Interviewer: The target is an SRPBCC family protein from Pseudomonadota: MSQQRIDVVQEFRKPVEEVFAYLADHNNLTKVFGIPVKRVRDGQGDVNGVGSVRSMGFAPLAVEETVVGVVQNQSIDYEITRGGGPLKNHHGRLTFTKTASGSRVQWSITFESPLPVVGTVVRQVLKQGLSMGLRKIA

The starting binder is a nanobody, numbered sequentially along its chain: QVQLVESGGGLVQVGGSLRLSCVVSGSISIIYLMGWYRQAPGKRREMVADILGNGSTRYAGSVKGRFTISRDNAKKTSYLQMNNVKPEDTGVYYCRLISGGRYWGQGTQVTVSS

Computed backbone of the complex, before any changes:
Amino acid sequence: MSQQRIDVVQEFRKPVEEVFAYLADHNNLTKVFGIPVKRVRDGQGDVNGVGSVRSMGFAPLAVEETVVGVVQNQSIDYEITRGGGPLKNHHGRLTFTKTASGSRVQWSITFESPLPVVGTVVRQVLKQGLSMGLRKIA
Amino acid sequence: QVQLVESGGGLVQVGGSLRLSCVVSGSISIIYLMGWYRQAPGKRREMVADILGNGSTRYAGSVKGRFTISRDNAKKTSYLQMNNVKPEDTGVYYCRLISGGRYWGQGTQVTVSS
């Protein structure tokens, strides 16, 4: 298995609360990734909170991701729970930090691939997509 | 400190039924999600079912209509009722808990024989 890691950092001149609220909303991720993203199960208490599920992409390649941790204005953790093909042990984490001029988001994704080339291609595509998407909404 | 104890695994004939239980013990805050995952040899661990505190459920397509997840919030227990089992249901079944932290059970073997 080939282990892969993505870390994308983006500075924002917006308050951390605003950036967190935007990226926590599953439906806004369409603008980050440029693909269909829709919340398909509400979390309890917070529709985008822990236990909520988003569907991303087009069938049959669509994946579902479940939010598995939230610390308000600080972090969001999520995992692929359906789809993702041959990829294993996927985990995503957004970390939000207040800065002197606004805020910073670090988006970290880890996963394993059975083939190194497939893992490298997926990593590069995701890294570029996250980098461009976060810059666009900055 | 937090422990997840699975029980109810074992050998079951094709078409039969089995009920898995997962009991949470220890000091724990609100339980947001209880779930069941499984892993067959040589395959990745996959979600089977999960349930939120309000009773909202989700199932993998391969088990929908055959398996039922439930929870007893007072007992901090989830149940997976497995009906009409198939050979492809064979694997290690893991309890999943999401609360203030994220936890896995040790797993219980389910083997479907013909």
């Amino acid at each position: 298995m080939s282990q892969q890691r993505i870390d994308v950092v983006q500075e924002f001149r917006k308050p951390v609360e605003e950036v967190f609220a935007y990226l926590a909303d599953h439906n806004n991720l369409t603008k980050v990734f440029g693909i269909p993203v829709k919340r398909v199960r509400d979390g309890q208490g917070d529709v985008n909170g822990v236990g909520s599920v988003r569907s991303m992409g087009f069938a049959p390649l669509a994946v579902e991701e479940t939010v598995v941790g939230v610390v308000q204005n600080q972090s969001i953790d999520y995992e692929i729970t359906r789809g993702g093909g041959p990829l294993k042990n996927h985990h995503g984490r957004l970390t939000f930090t207040k800065t002197a001029s606004g805020s910073r988001v670090q988006w970290s994704i880890t996963f394993e691939s059975p083939l190194p080339v497939v893992g490298t291609v997926v990593r590069q595509v995701l890294k570029q997509g996250l980098s461009m998407g976060l810059r666009k909404i900055a | 400190q937090v422990q997840l104890v699975e029980s109810g695994g074992g050998l079951v004939q094709v078409g039969g039924s089995l009920r898995l239980s997962c009991v949470v013990s220890g000091s724990i805050s609100i339980i947001y999600l209880m779930g069941w995952y499984r892993q067959a040899p040589g395959k990745r661990r996959e979600m089977v079912a999960d349930i939120l505190g309000n009773g909202s459920t989700r199932y993998a397509g391969s088990v929908k209509g055959r398996f039922t997840i439930s929870r007893d919030n007072a007992k901090k227990t989830s149940y997976l009722q497995m009906n009409n089992v198939k050979p492809e249901d064979t694997g290690v079944y893991y309890c999943r808990l999401i609360s203030g932290g994220r936890y896995w059970g040790q797993g219980t073997q389910v083997t479907v024989s013909s």

Where does it sit?

Designer: Against several strands and their neighbouring loops, where charged target residues such as Arg41, Glu64, Asp77 and Glu79 lie among valines. The complexes are computed models, so every binding outcome is a prediction too.

Interviewer: Is Leu52Asp+Ser56Trp an improvement over the start?

Designer: No, it's predicted to be a large step backward. In CDR2, Leu52 rests against target Arg41 and Gly43, while Ser56 grazes that arginine. The variant has no reliable placement, perhaps from lost hydrophobic packing or tryptophan's bulk. The start remains the working design.

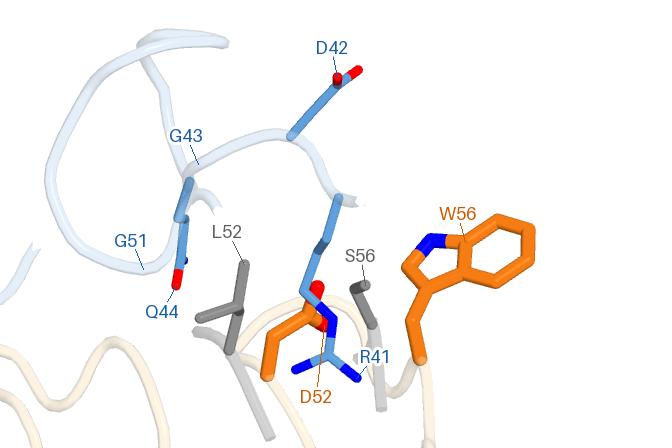
Leu52Asp+Ser56Trp near target Arg41 and Gly43, with old side chains gray, new ones orange and target residues blue. Each close-up shows one of several predicted models, with close polar atoms joined by dashes; the description keeps to bonds found in a majority of the models.

Interviewer: Is Ser56Ala+Thr57Leu a tighter or a looser binder?

Designer: Much looser, by prediction. Both original residues only brush target Arg41, yet the variant cannot be positioned with confidence. Such light contacts don't explain the drop.

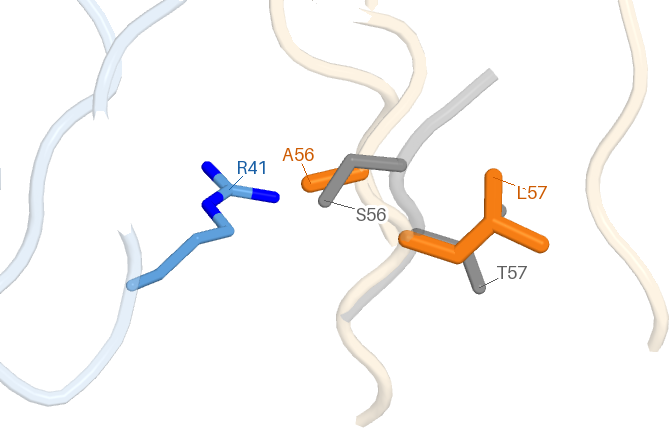
Ser56Ala+Thr57Leu laid onto the earlier pose, beside target Arg41.

Interviewer: Does binding rise after Arg58Ala+Arg102Glu?

Designer: No, predicted binding falls steeply, leaving the pose uncertain. Binder Arg58 forms a salt bridge with target Glu64 and hydrogen bonds with Thr66 and Thr81, which alanine cannot supply. In CDR3, Arg102 pairs with target Asp77, which glutamate would likely repel. Either change could be responsible.

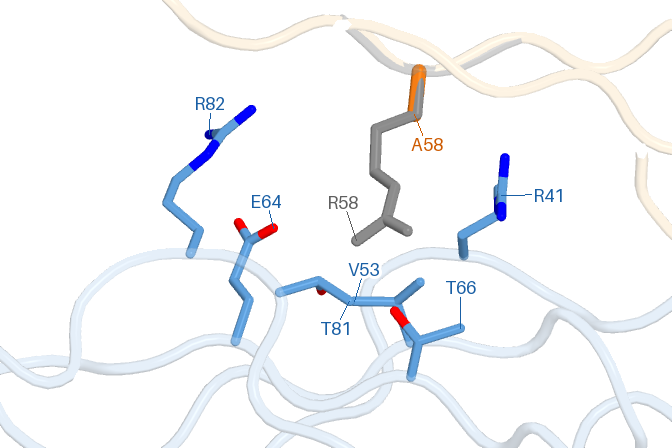
Arg58Ala on the earlier pose, with target Glu64, Thr66 and Thr81.

Interviewer: Should I worry about Arg96Trp, or not?

Designer: Yes, binding is predicted to worsen greatly. Arg96 in CDR3 makes a salt bridge with target Glu79. Tryptophan is bulky and uncharged, which may be why no convincing complex emerges.

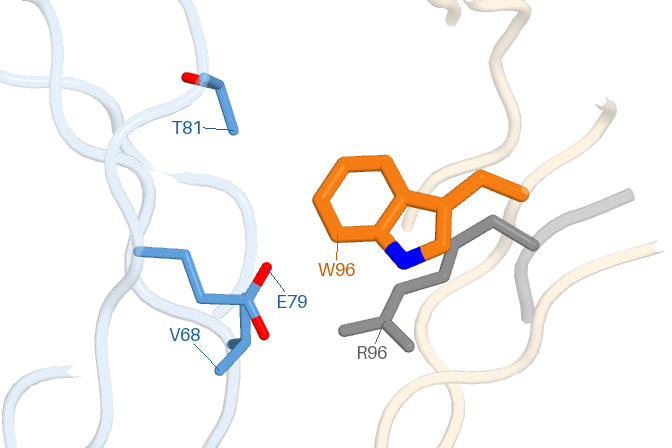
Arg96Trp with target Val68, Glu79 and Thr81.

Interviewer: True or false: Asp50Met binds less tightly than the working design.

Designer: True, far less tightly in the prediction. Asp50 in CDR2 pairs with target Arg41. Methionine gives no dependable pose, plausibly because it leaves that positive charge without its partner.

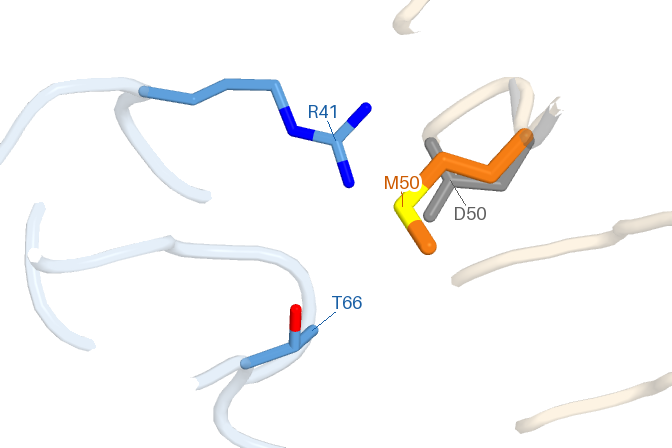
Asp50Met on the earlier pose, with target Arg41 and Thr66.

Interviewer: Does Leu52Val+Asn54Gly improve on the working design?

Designer: No, it's a major predicted setback, with the binder's position unresolved. Valine may fall short of target Arg41 and Gly43, which leucine reaches. Binder Asn54 lies against target Gln44 and makes a backbone hydrogen bond to it; glycine removes the side chain and may loosen the loop.

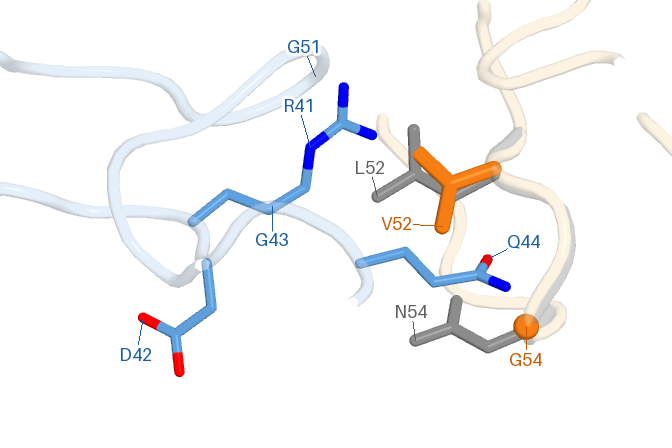
Leu52Val+Asn54Gly on the earlier pose, with target Arg41, Gly43 and Gln44.

Interviewer: Tighter or looser with Asp50Asn+Arg102Gly?

Designer: Far looser, as modelled. The binder gives up the charges that pair with target Arg41 and Asp77, along with a side chain lying against target Val68. No trustworthy pose remains, and this trial cannot separate those losses.

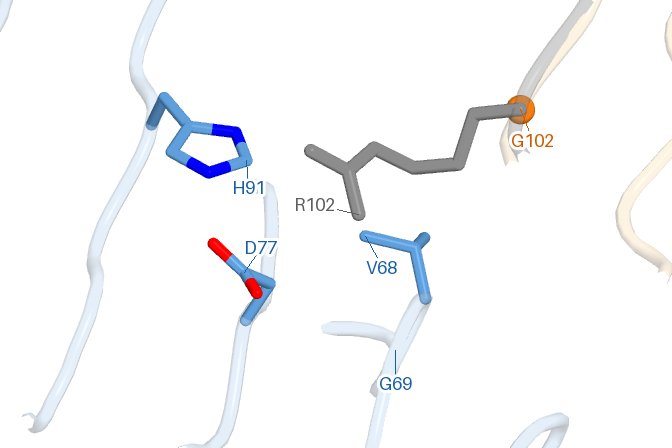
Arg102Gly on the earlier pose, with target Val68, Asp77 and His91.

Interviewer: Does binding rise after Tyr32Asn?

Designer: Yes, predicted binding rises, and this becomes the working design. Tyr32 in CDR1 leans on target Val50, and so does asparagine. A smaller polar side chain may fit more comfortably there, but the contacts don't show why it helps.

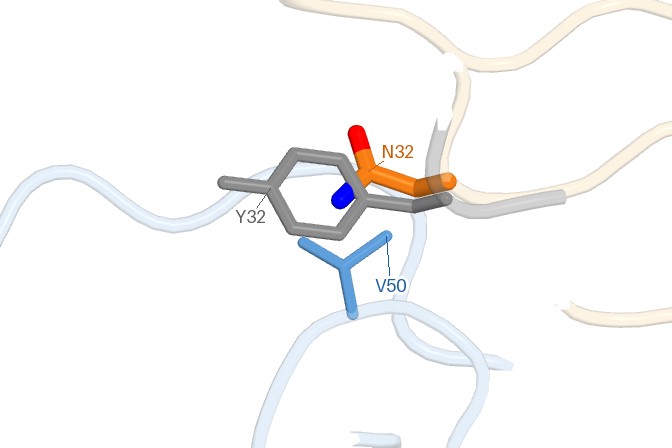
Tyr32Asn beside target Val50.

Interviewer: Is Asp50Asn alone anything to worry about?

Designer: Yes, binding is expected to worsen sharply. Asparagine is about aspartate's size but cannot form the salt bridge with target Arg41, and the model finds no clear placement. Together with the methionine result, this suggests the negative charge itself matters.

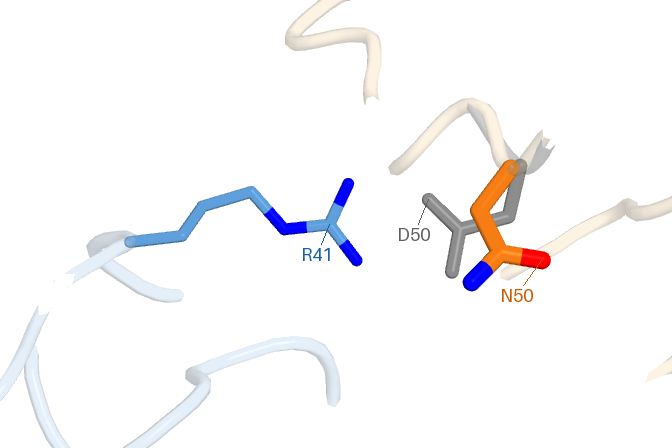
Asp50Asn on the earlier pose, beside target Arg41.

Interviewer: True or false: Gly53Tyr+Asn54Thr binds less tightly.

Designer: True, predicted binding is much weaker. Binder Gly53 and Asn54 both make backbone hydrogen bonds to target Gln44, whereas the variant's contacts are uncertain. An aromatic ring or a branched threonine might distort that turn.

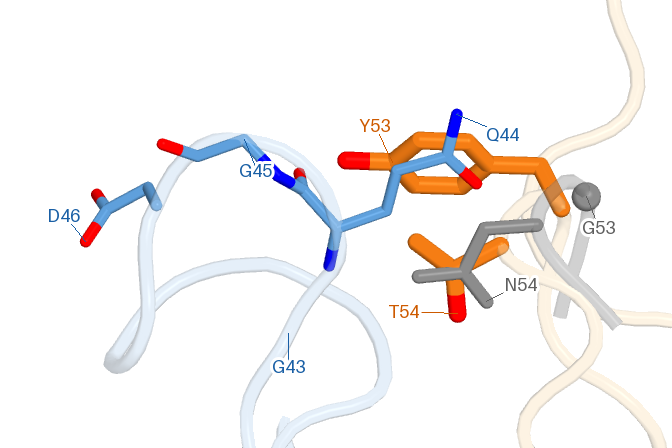
Gly53Tyr+Asn54Thr on the earlier pose, with target Gly43, Gln44 and Gly45.

Interviewer: Is Arg96Lys an improvement?

Designer: No, the prediction is a big step backward. Lysine keeps the salt bridge with target Glu79. Elsewhere, binder Arg102 gains a hydrogen bond to target His91, and binder Arg58 comes near the like-charged target Arg82. These mixed shifts don't clearly explain the loss, though arginine's reach and flat, branched tip may matter beyond its charge.

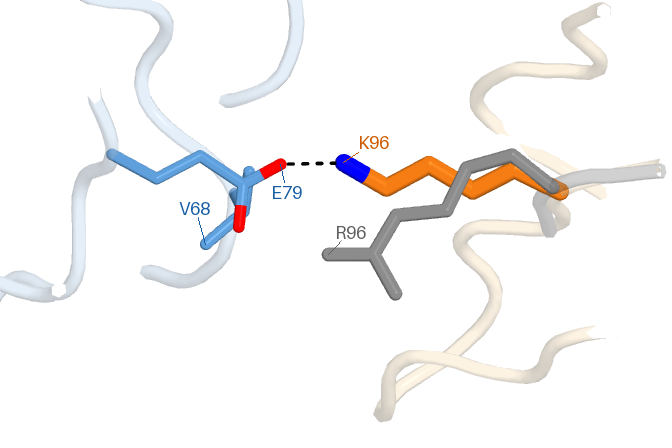
Arg96Lys with target Val68 and Glu79.

Interviewer: Is Leu52Gln+Asn54Ser tighter or looser than the working design?

Designer: Much looser in the model, with no settled pose. Binder Leu52 sits against target Arg41, Gly43 and Gly51, where polar glutamine may pack poorly. Serine may also cover less of target Gln44 than asparagine does.

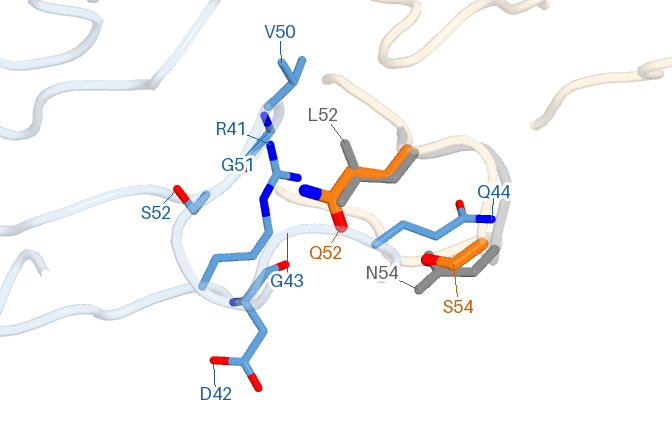
Leu52Gln+Asn54Ser on the earlier pose, with target Arg41, Gly43, Gln44 and Gly51.

Interviewer: Does binding go up with Leu33Phe+Arg96Gly?

Designer: No, computed binding drops heavily, and the arrangement becomes unclear. Leu33 in CDR1 only skims target Arg41, Gly51 and Thr66. Glycine cannot pair with target Glu79, which could suffice given the other Arg96 results, so phenylalanine's effect is unknown.

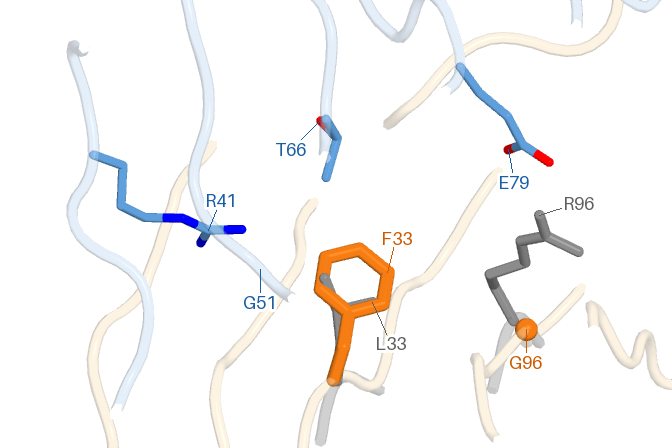
Leu33Phe+Arg96Gly on the earlier pose, with target Arg41, Gly51, Thr66 and Glu79.

Interviewer: Should Asn54Ile concern me, or not?

Designer: Yes, binding is predicted to suffer badly. This isolates binder Asn54, which nestles against target Gln44, and no credible pose results. Hydrophobic, branched isoleucine may suit neither that polar neighbour nor the turn supporting the backbone hydrogen bond.

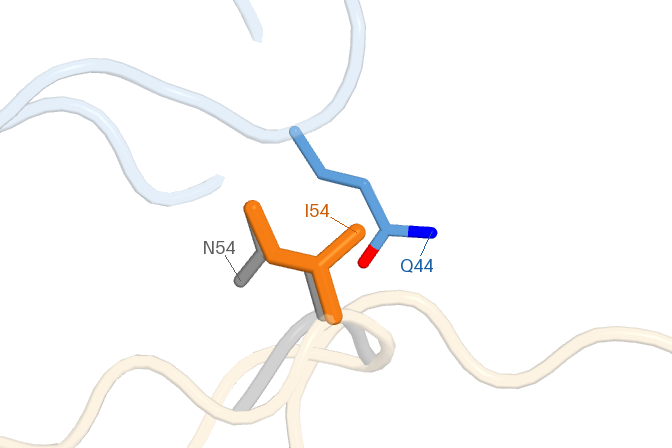
Asn54Ile beside target Gln44.

Interviewer: True or false: Leu52Asp+Gly53Leu weakens binding.

Designer: True, predicted affinity is far lower, and the binder cannot be placed reliably. Aspartate may not replace leucine's packing, even beside the positive target Arg41. Adding a side chain at binder position 53 could also strain the backbone that bonds to target Gln44.

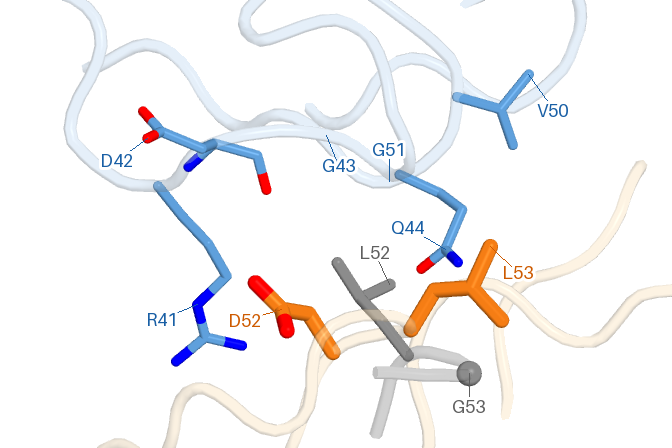
Leu52Asp+Gly53Leu with target Arg41, Gly43, Gln44 and Gly51.

Interviewer: Is Ile30Ser+Ile31Thr an improvement over the working design?

Designer: Yes, a predicted improvement, and both changes are kept. Neither CDR1 isoleucine contacts the target steadily. Now Ser30 lightly touches target Gln44, and Thr31 brushes target Gln44 and Val50. Meanwhile binder Asn32 leaves target Val50, and binder Arg102 loses its packing against target Asp77 but retains the salt bridge. Small polar residues may suit this edge, though the faint new contacts hardly explain the gain, and neither change can be credited alone.

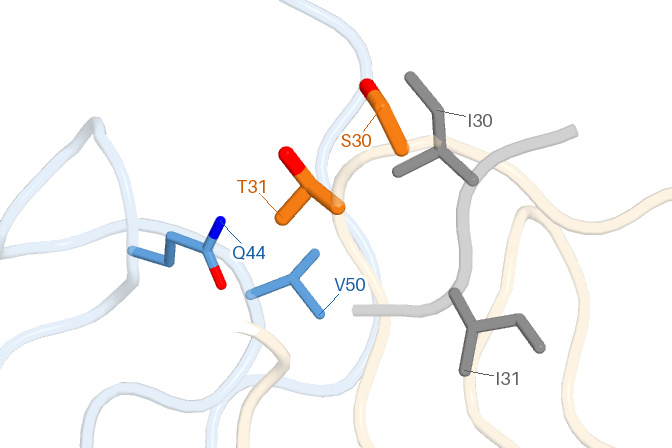
Ile30Ser+Ile31Thr near target Gln44 and Val50, with the old binder laid onto the new pose.

Interviewer: Which design is best overall?

Designer: The one carrying Ile30Ser+Ile31Thr+Tyr32Asn, which has a confidently modelled interface and is predicted to bind far better than the start: QVQLVESGGGLVQVGGSLRLSCVVSGSISSTNLMGWYRQAPGKRREMVADILGNGSTRYAGSVKGRFTISRDNAKKTSYLQMNNVKPEDTGVYYCRLISGGRYWGQGTQVTVSS

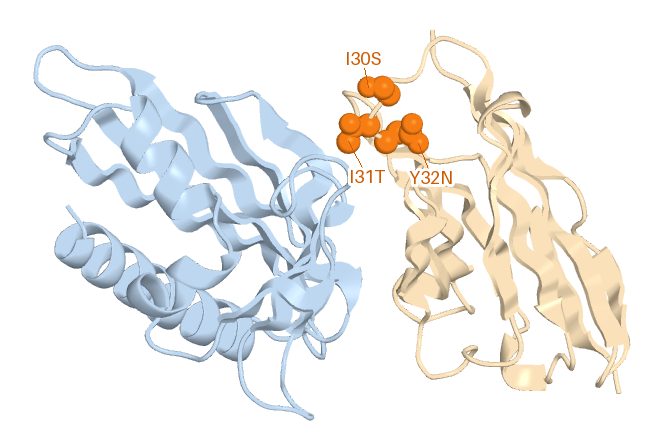
The whole final complex, target pale blue and binder pale orange, with the side chains of Ile30Ser+Ile31Thr+Tyr32Asn as orange spheres.

Interviewer: What does this target want from a binder?

Designer: The predictions favor well-matched charges, most clearly aspartate at binder position 50 facing target Arg41, and arginine specifically at 96 facing target Glu79. Binder Arg58 and Arg102 pair with target Glu64 and Asp77, though the evidence for keeping them comes only from combined changes.

They also favor an intact CDR2 turn: Asn54 against target Gln44, probably with hydrophobic Leu52 and tiny Gly53. Binder Ile98 covers target Val50 and Val68, and framework Arg44 bonds to the backbone of target Gly83 and Gly85, but no trial tests either binder residue.

Avoid neutralizing the salt bridges, assuming lysine can stand in for arginine, or reshaping CDR2, even where its contacts look light. The predicted gains come from smaller, polar side chains at binder positions 30 to 32, on the rim of the interface.